# Reading the interface between a minibinder and a NIPSNAP protein

The starting design is an 83-residue helical minibinder that rests its second and third helices against a NIPSNAP domain-containing protein from Pseudomonadota. All structures and binding effects described here come from computation, not from laboratory measurement.

Target: MIGVGRSAQIIGDPQAAMAFAASMTEHIKGWPGVQRATCWASLAGATGTVAWWLEMTDLAAFEALNTAIASDKTYWAKVTEARDKGYFAPQSFHDNLMRQVA

Starting design: MTIEELSEKLAEKLEELVEDAEDATDDPSAVEFAVGGASAQYQVYAQAIQFLGDPEIARALVKRFVKSQKAQTKAFLDEAEAS

Computed backbone of the complex, before any changes:
Amino acid sequence: MIGVGRSAQIIGDPQAAMAFAASMTEHIKGWPGVQRATCWASLAGATGTVAWWLEMTDLAAFEALNTAIASDKTYWAKVTEARDKGYFAPQSFHDNLMRQVA
Amino acid sequence: MTIEELSEKLAEKLEELVEDAEDATDDPSAVEFAVGGASAQYQVYAQAIQFLGDPEIARALVKRFVKSQKAQTKAFLDEAEAS
Repeated sequence: MIGVGRSAQIIGDPQAAMAFAASMTEHIKGWPGVQRATCWASLAGATGTVAWWLEMTDLAAFEALNTAIASDKTYWAKVTEARDKGYFAPQSFHDNLMRQVA
Repeated sequence: MTIEELSEKLAEKLEELVEDAEDATDDPSAVEFAVGGASAQYQVYAQAIQFLGDPEIARALVKRFVKSQKAQTKAFLDEAEAS
């Protein structure tokens, strides 16, 4: 099992940004090979951080998804909405690829 | 090529993607989002190249990074222009 994470800093209206993050998460659940998708917001520590977390079987699933995303027009429309509404700082995007150890 | 040379090549490919995005649109905010997404993915591929330590796998990862991120950047910029 592997996990893929993306974190971002909210710079717009926090309530609207978190509602958007929830909407994106519901869309991501439908991606091929994604077994679980969640979104988290910091409670303490790095204030204003949201993080998406995706679980999938292996690196082959990750590569197949990474190829398939280019054709997902709904996803890119949502990314465009995030830009237009100013929800996240694009310089804050940070991705992480993790393997399950337990 | 060595792992170090392939890591440098990956960084060069990211720079090429940035330049291509800047040439494809006059919209600075669209460029910032495209670069943000590609840079986040670059971090994953850069770490994978170092962790796996196999030149043949690293070469394949550089090619996969370029192919996937060119397609994703184009998809985003096309959608951003249409909106």

Helix 2 runs from target R83 past target F93 and along the strand holding target H94 to L97. Helix 3 lies against the target's helices, around target N66 and W76. Below, residues belong to the binder unless marked as the target's. Each variant is made from the running best, initially the starting design.

## The two contact helices

E32 grazes target P90 and Q91, while A75 packs against target A70 and W76. True or false: E32H+A75V changes binding very little.

Result: False; predicted binding deteriorates sharply. The variant has no reliable docked position. Branched valine may crowd the alanine's spot, but either edit could be responsible.

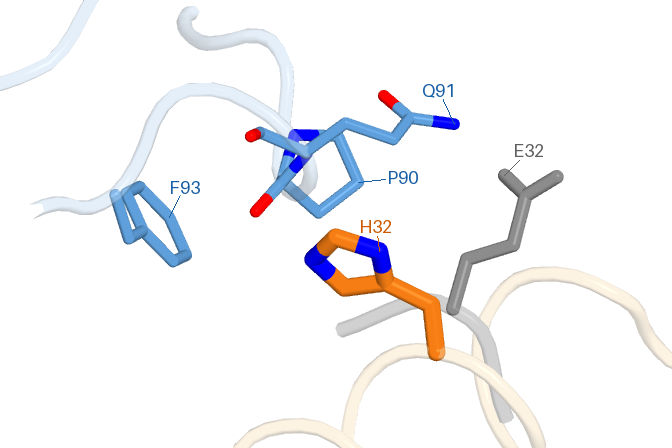
E32H overlaid on the earlier pose near target P90, Q91 and F93, with the old side chain gray, the new one orange and target residues blue. In every panel, a dashed line is a polar contact in that particular model; some don't hold up in repeat predictions, and the text doesn't count them.

G36 skims target P90 and F93, and A40 sits against target F93, H94 and D95. Does G36M+A40M reduce affinity?

Result: Yes, predicted affinity falls steeply, and no convincing complex forms. Small residues let a helix lie close to a surface, and two methionines probably hold it away.

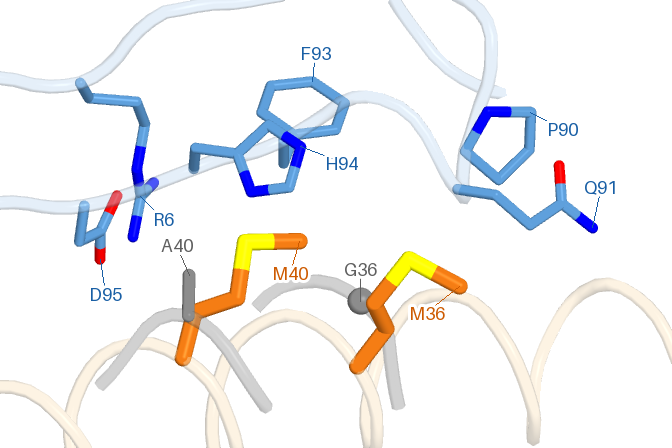
G36M and A40M beside target P90, F93, H94 and D95.

Q72 hydrogen-bonds to target N66, including its backbone, and packs on target I69, A70 and W76; E32 is peripheral. True or false: with E32M+Q72E, the binder no longer binds as well.

Result: True, it is predicted to bind far less well, with no dependable pose. Glutamate has glutamine's shape but cannot donate a hydrogen bond to a backbone carbonyl, which may matter here.

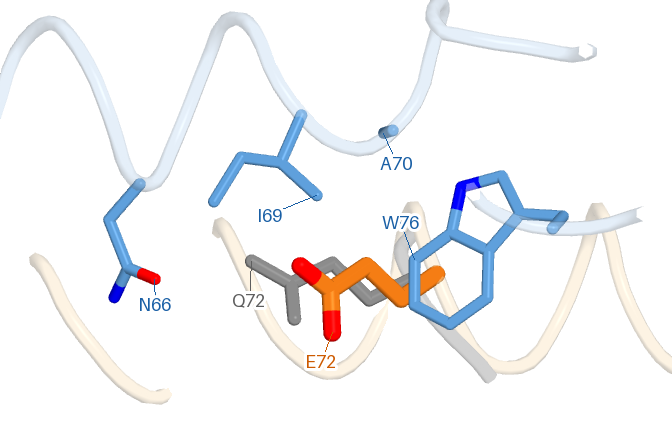
Q72E overlaid on the earlier pose among target N66, I69, A70 and W76.

S68 brushes target N66, and A75 lies on target A70 and W76. True or false: S68D+A75E makes little difference.

Result: False; modelled binding is much weaker and the placement uncertain. Burying carboxylates without positive partners is a likely cost.

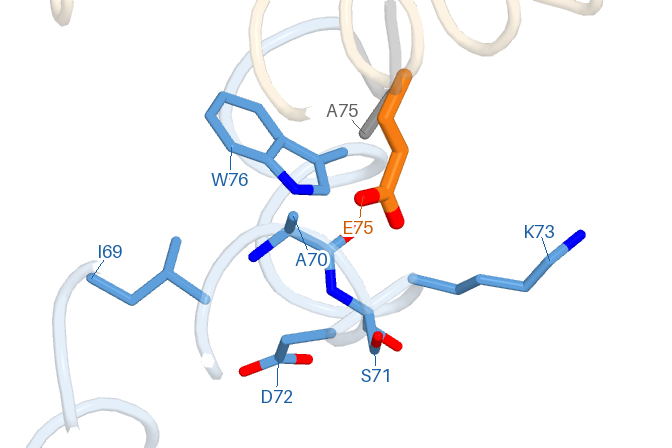
A75E overlaid on the earlier pose near target A70, K73 and W76.

Y45 packs on target F62 and, like Q72, hydrogen-bonds to target N66. Does Y45S+Q72F reduce affinity?

Result: Yes, computed affinity drops greatly, leaving no trustworthy pose. Serine is probably too short to replace the tyrosine, and phenylalanine cannot supply glutamine's hydrogen bonds.

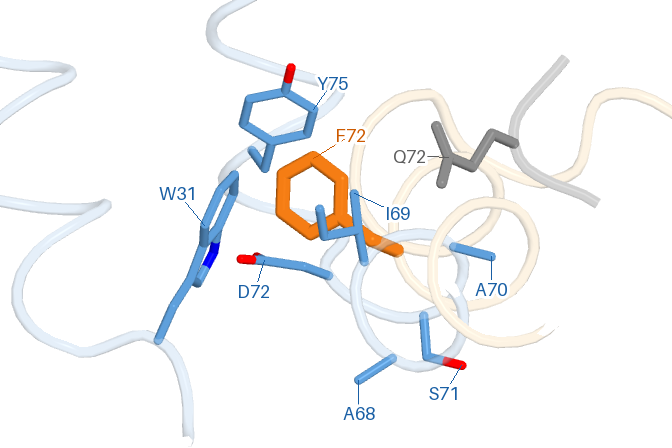
Q72F overlaid on the earlier pose near target I69, A70 and Y75.

F33 nestles among target A82, R83, P90 and F93, while F76 meets target W76 and V79. True or false: with F33W+F76Y, the binder no longer binds as well.

Result: False; it is predicted to bind better and becomes the running best. W33 keeps the old contacts and adds target V79 and F88, while Y76 keeps the same partners. The larger indole plausibly fills this hydrophobic site more fully, though the edits came together.

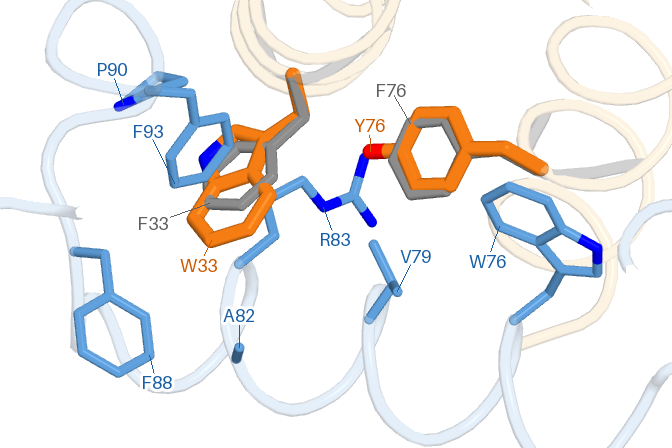
F33W and F76Y with target W76, V79, F88, P90 and F93.

## The target's strands and the edges of the site

G37 lightly touches target R6 and F93, and A40 covers target F93 to D95. True or false: G37K+A40K changes binding very little.

Result: False; predicted binding suffers badly, and docking is unresolved. Long lysines may not fit, and target R6 could repel them.

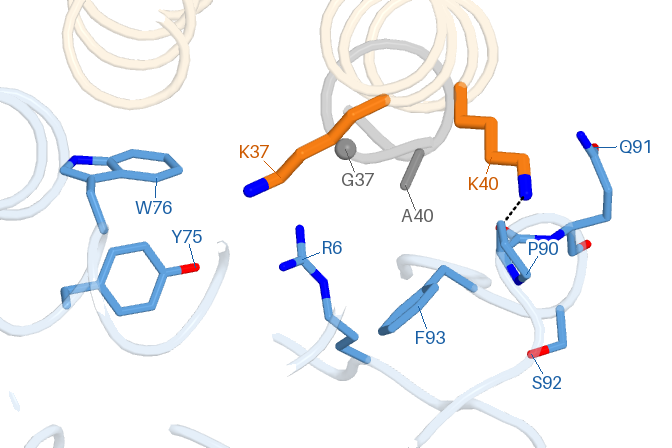
G37K and A40K near target R6, P90 and F93.

F51 grazes target R99, A75 rests on target A70 and W76, and S83 skims target T80, R83 and D84. Does F51W+A75V+S83G reduce affinity?

Result: Yes, modelled affinity is far lower. W51 packs on target L59 and R99, V75 keeps alanine's partners, and G83 only brushes target D84; E79 loses target A77. These contacts do not explain so large a decline, although A75V has now appeared in two poor variants.

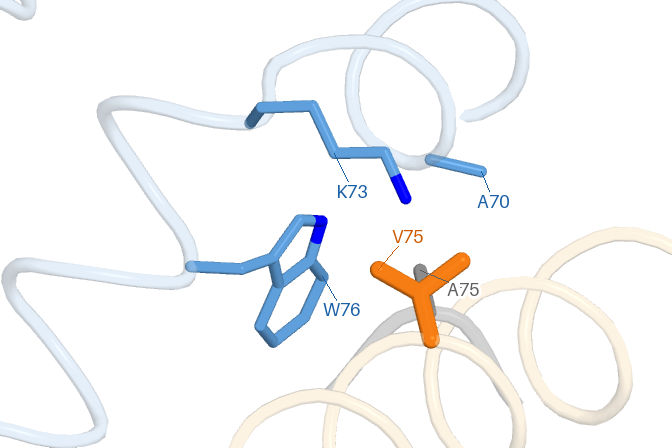
A75V beside target A70, K73 and W76.

V44 lies across target D95, N96 and L97, while S83 makes only glancing contacts. True or false: with V44I+S83T, the binder no longer binds as well.

Result: False; it is predicted to bind about as well, and the running best stays. I44 adds target F62 and T83 packs on target T80. Both sites seem to have room for another methyl group, without clear benefit.

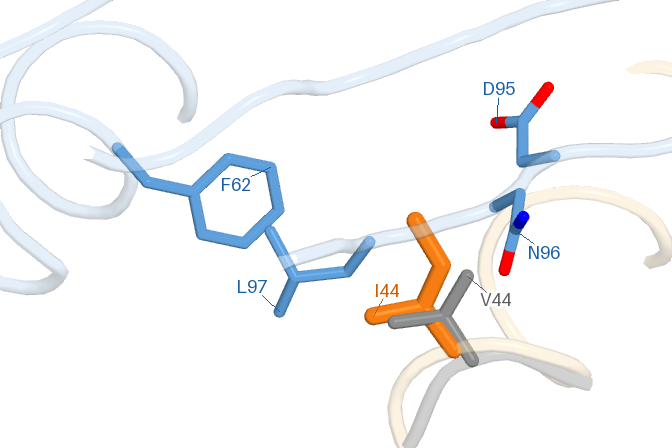
V44I with target F62, D95, N96 and L97.

A40 contacts target F93, H94 and D95, and R64 leans on target E63. True or false: A40V+R64K changes binding very little.

Result: False; computed binding deteriorates greatly. K64 keeps target E63, but V40 loses target H94. Despite new contacts elsewhere, W33 loses target F88 and Y45 its bond to target N66. Even valine may be large enough to shift the helix.

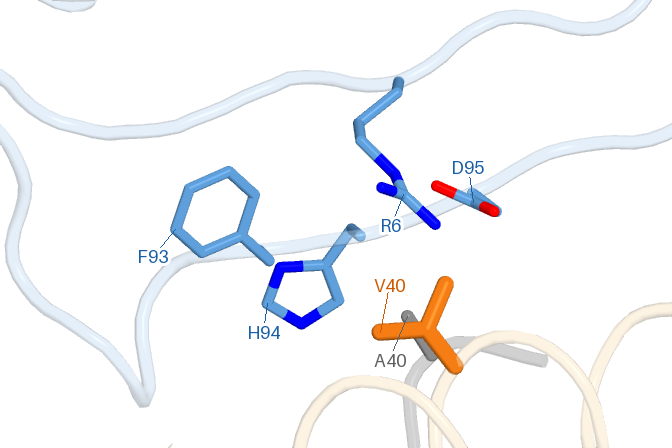
A40V against target R6, F93, H94 and D95.

S29 touches target R83, Q43 hydrogen-bonds to target H94, and Q72 bonds to the backbone of target N66. Does S29D+Q43F+Q72E reduce affinity?

Result: Yes, predicted affinity plunges, with no credible pose. Two hydrogen-bonding amides go at once, which may explain it.

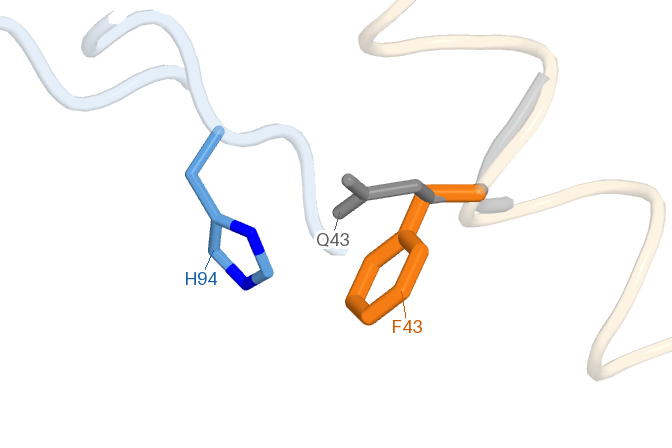
Q43F overlaid on the earlier pose beside target H94.

Q43 bonds to target H94, while E79 packs on target W76 and A77. True or false: with Q43E+E79S, the binder no longer binds as well.

Result: False; predicted binding improves, making this the running best. E43 retains the bond to target H94. S79 packs on target W76 and hydrogen-bonds to its backbone and to target T80, while S29 loosens from target R83. A short hydroxyl appears to suit this surface, though glutamate pairing with histidine could also contribute.

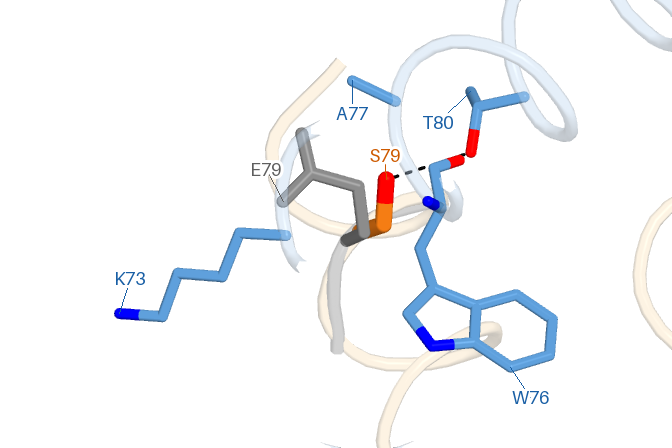
E79S with target W76, A77 and T80.

## Around target R83 and N66

S29, A80 and S83 all graze target R83; the last two also skim target T80. True or false: S29D+A80M+S83E changes binding very little.

Result: False; modelled binding is much worse. D29 remains marginal, M80 packs on target R83, and E83 meets target T80 but sits near target D84. Repulsion between those two acids is a plausible cause.

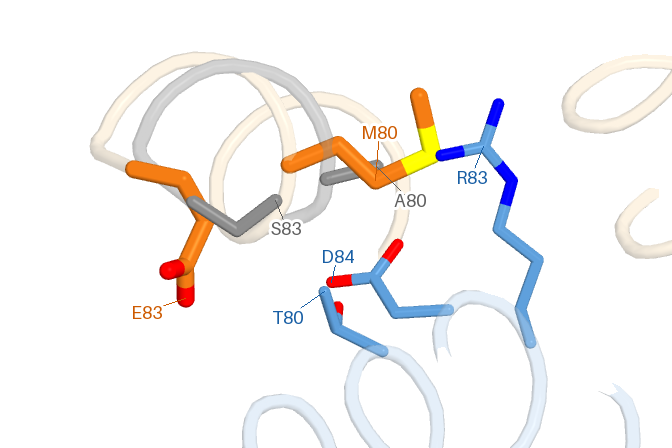
A80M and S83E near target T80, R83 and D84.

Q41 hydrogen-bonds to target N66 and D95, R64 packs on target E63, and A80 brushes target T80 and R83. Does Q41N+R64H+A80V reduce affinity?

Result: No, predicted affinity increases, and this becomes the running best. N41 keeps only the bond to target N66. H64 adds hydrogen bonds to target T67 and the backbone of target E63, and V80 packs on target R83. E43 and Q47 gain bonds to the target strand's backbone, though V44 loses target N96. The helices may seat more snugly, but no single edit can take the credit.

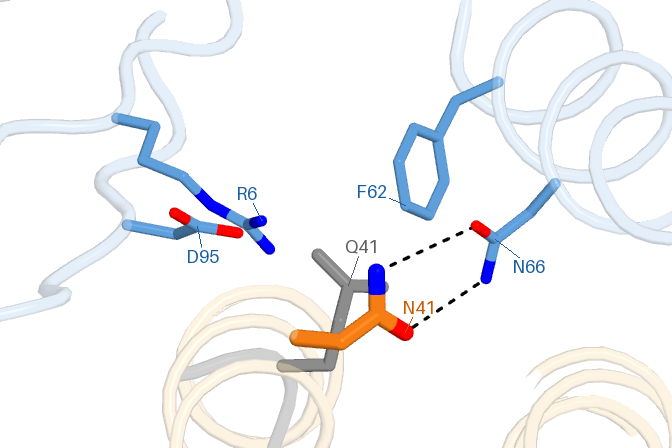
Q41N among target R6, F62, N66 and D95.

E32 skims target P90 and Q91; Y45 packs on target F62 and bonds to target N66. True or false: with E32T+Y45F, the binder no longer binds as well.

Result: True, it is predicted to bind far less well. T32 only grazes target P90. F45 keeps target F62 but lacks the hydroxyl for target N66, and Q47 and A48 lose contacts too. That hydroxyl may help position helix 2, although E32T cannot be excluded.

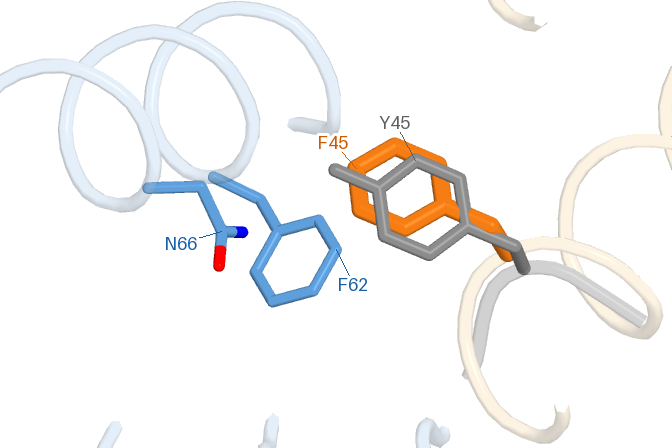
Y45F beside target F62 and N66.

V18, in helix 1, has no steady target contact, and Y76 packs on target W76 and V79. True or false: V18I+Y76F changes binding very little.

Result: True, as modelled, so the running best stays. I18 remains away from the target and F76 keeps both partners. This hydroxyl seems dispensable, suggesting that W33 drove the earlier gain from F33W+F76Y.

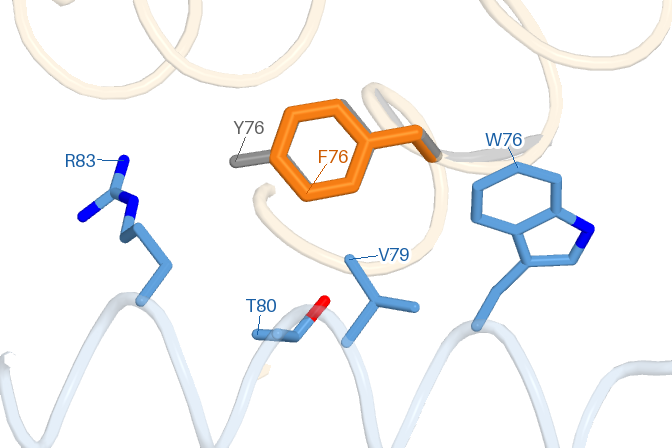
Y76F with target W76, V79, T80 and R83.

G37 skims target R6 and F93, E43 bonds to target H94 and the backbone of target D95, and Q72 spans target N66 to W76. Does G37N+E43Q+Q72S reduce affinity?

Result: Yes, computed affinity falls sharply. N37 bonds to target R6, but Q43 makes only faint contact and S72 retains just target W76. N41 and Y45 also release target N66. One new bond apparently cannot replace that network.

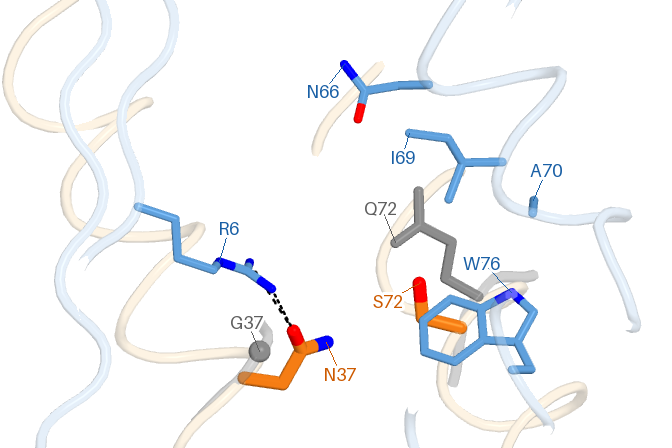
G37N and Q72S with target R6, N66, I69, A70 and W76.

L61 packs on target E63, and V80 on target R83. True or false: with L61Q+V80E, the binder no longer binds as well.

Result: True, it is predicted to bind much less well, with no settled pose. Polar replacements may spoil packing against the hydrocarbon stems of these charged target residues.

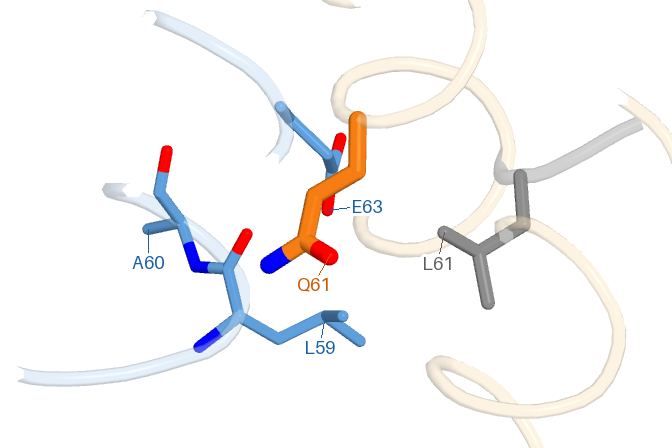
L61Q overlaid on the earlier pose near target L59, A60 and E63.

E32 lightly touches target P90 and Q91, while E43 bonds to target H94 and D95. True or false: E32I+E43L changes binding very little.

Result: False; predicted binding deteriorates severely, and no reliable complex emerges. Leucine cannot make glutamate's hydrogen bonds. Every variant replacing E32 also fares badly, but each includes another edit, so its role remains unclear.

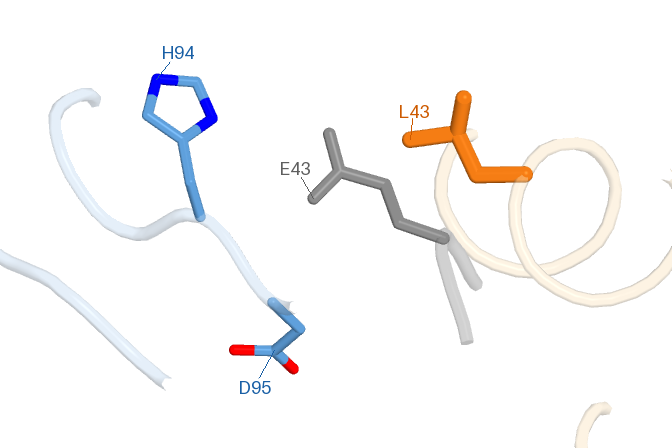
E43L overlaid on the earlier pose beside target H94 and D95.

## What this target wants

The best design overall carries F33W+Q41N+Q43E+R64H+F76Y+E79S+A80V. It is predicted to bind far better than the start, with a confidently modelled interface.

Final design: MTIEELSEKLAEKLEELVEDAEDATDDPSAVEWAVGGASANYEVYAQAIQFLGDPEIARALVKHFVKSQKAQTKAYLDSVEAS

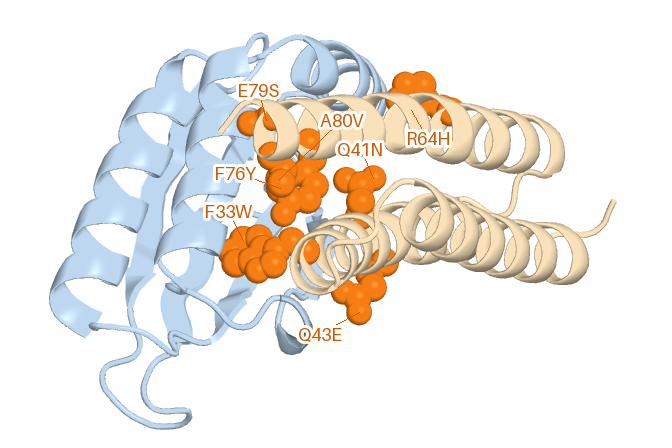
The final complex, with the target pale blue, the binder pale orange and side chains that differ from the start as orange spheres.

The predictions favor a large aromatic at binder position 33, near target F88 and F93, and either phenylalanine or tyrosine at 76. Around target N66 they favor a hydrogen-bond network from N41, Y45, S68 and Q72. Along the target strand, E43 and Q47 supply hydrogen bonds, with valine or isoleucine at 44. On helix 3, H64 and S79 offer short polar contacts, while L61 and V80 provide packing, and D27 in the binder's loop pairs with target R83.

They disfavor enlarging G36, G37, A40 or A75, replacing Y45 or Q72, putting a hydrophobic residue at 43, and placing an acid near target D84. Keeping E32 is prudent too. Because edits always came in groups, these preferences remain inferences.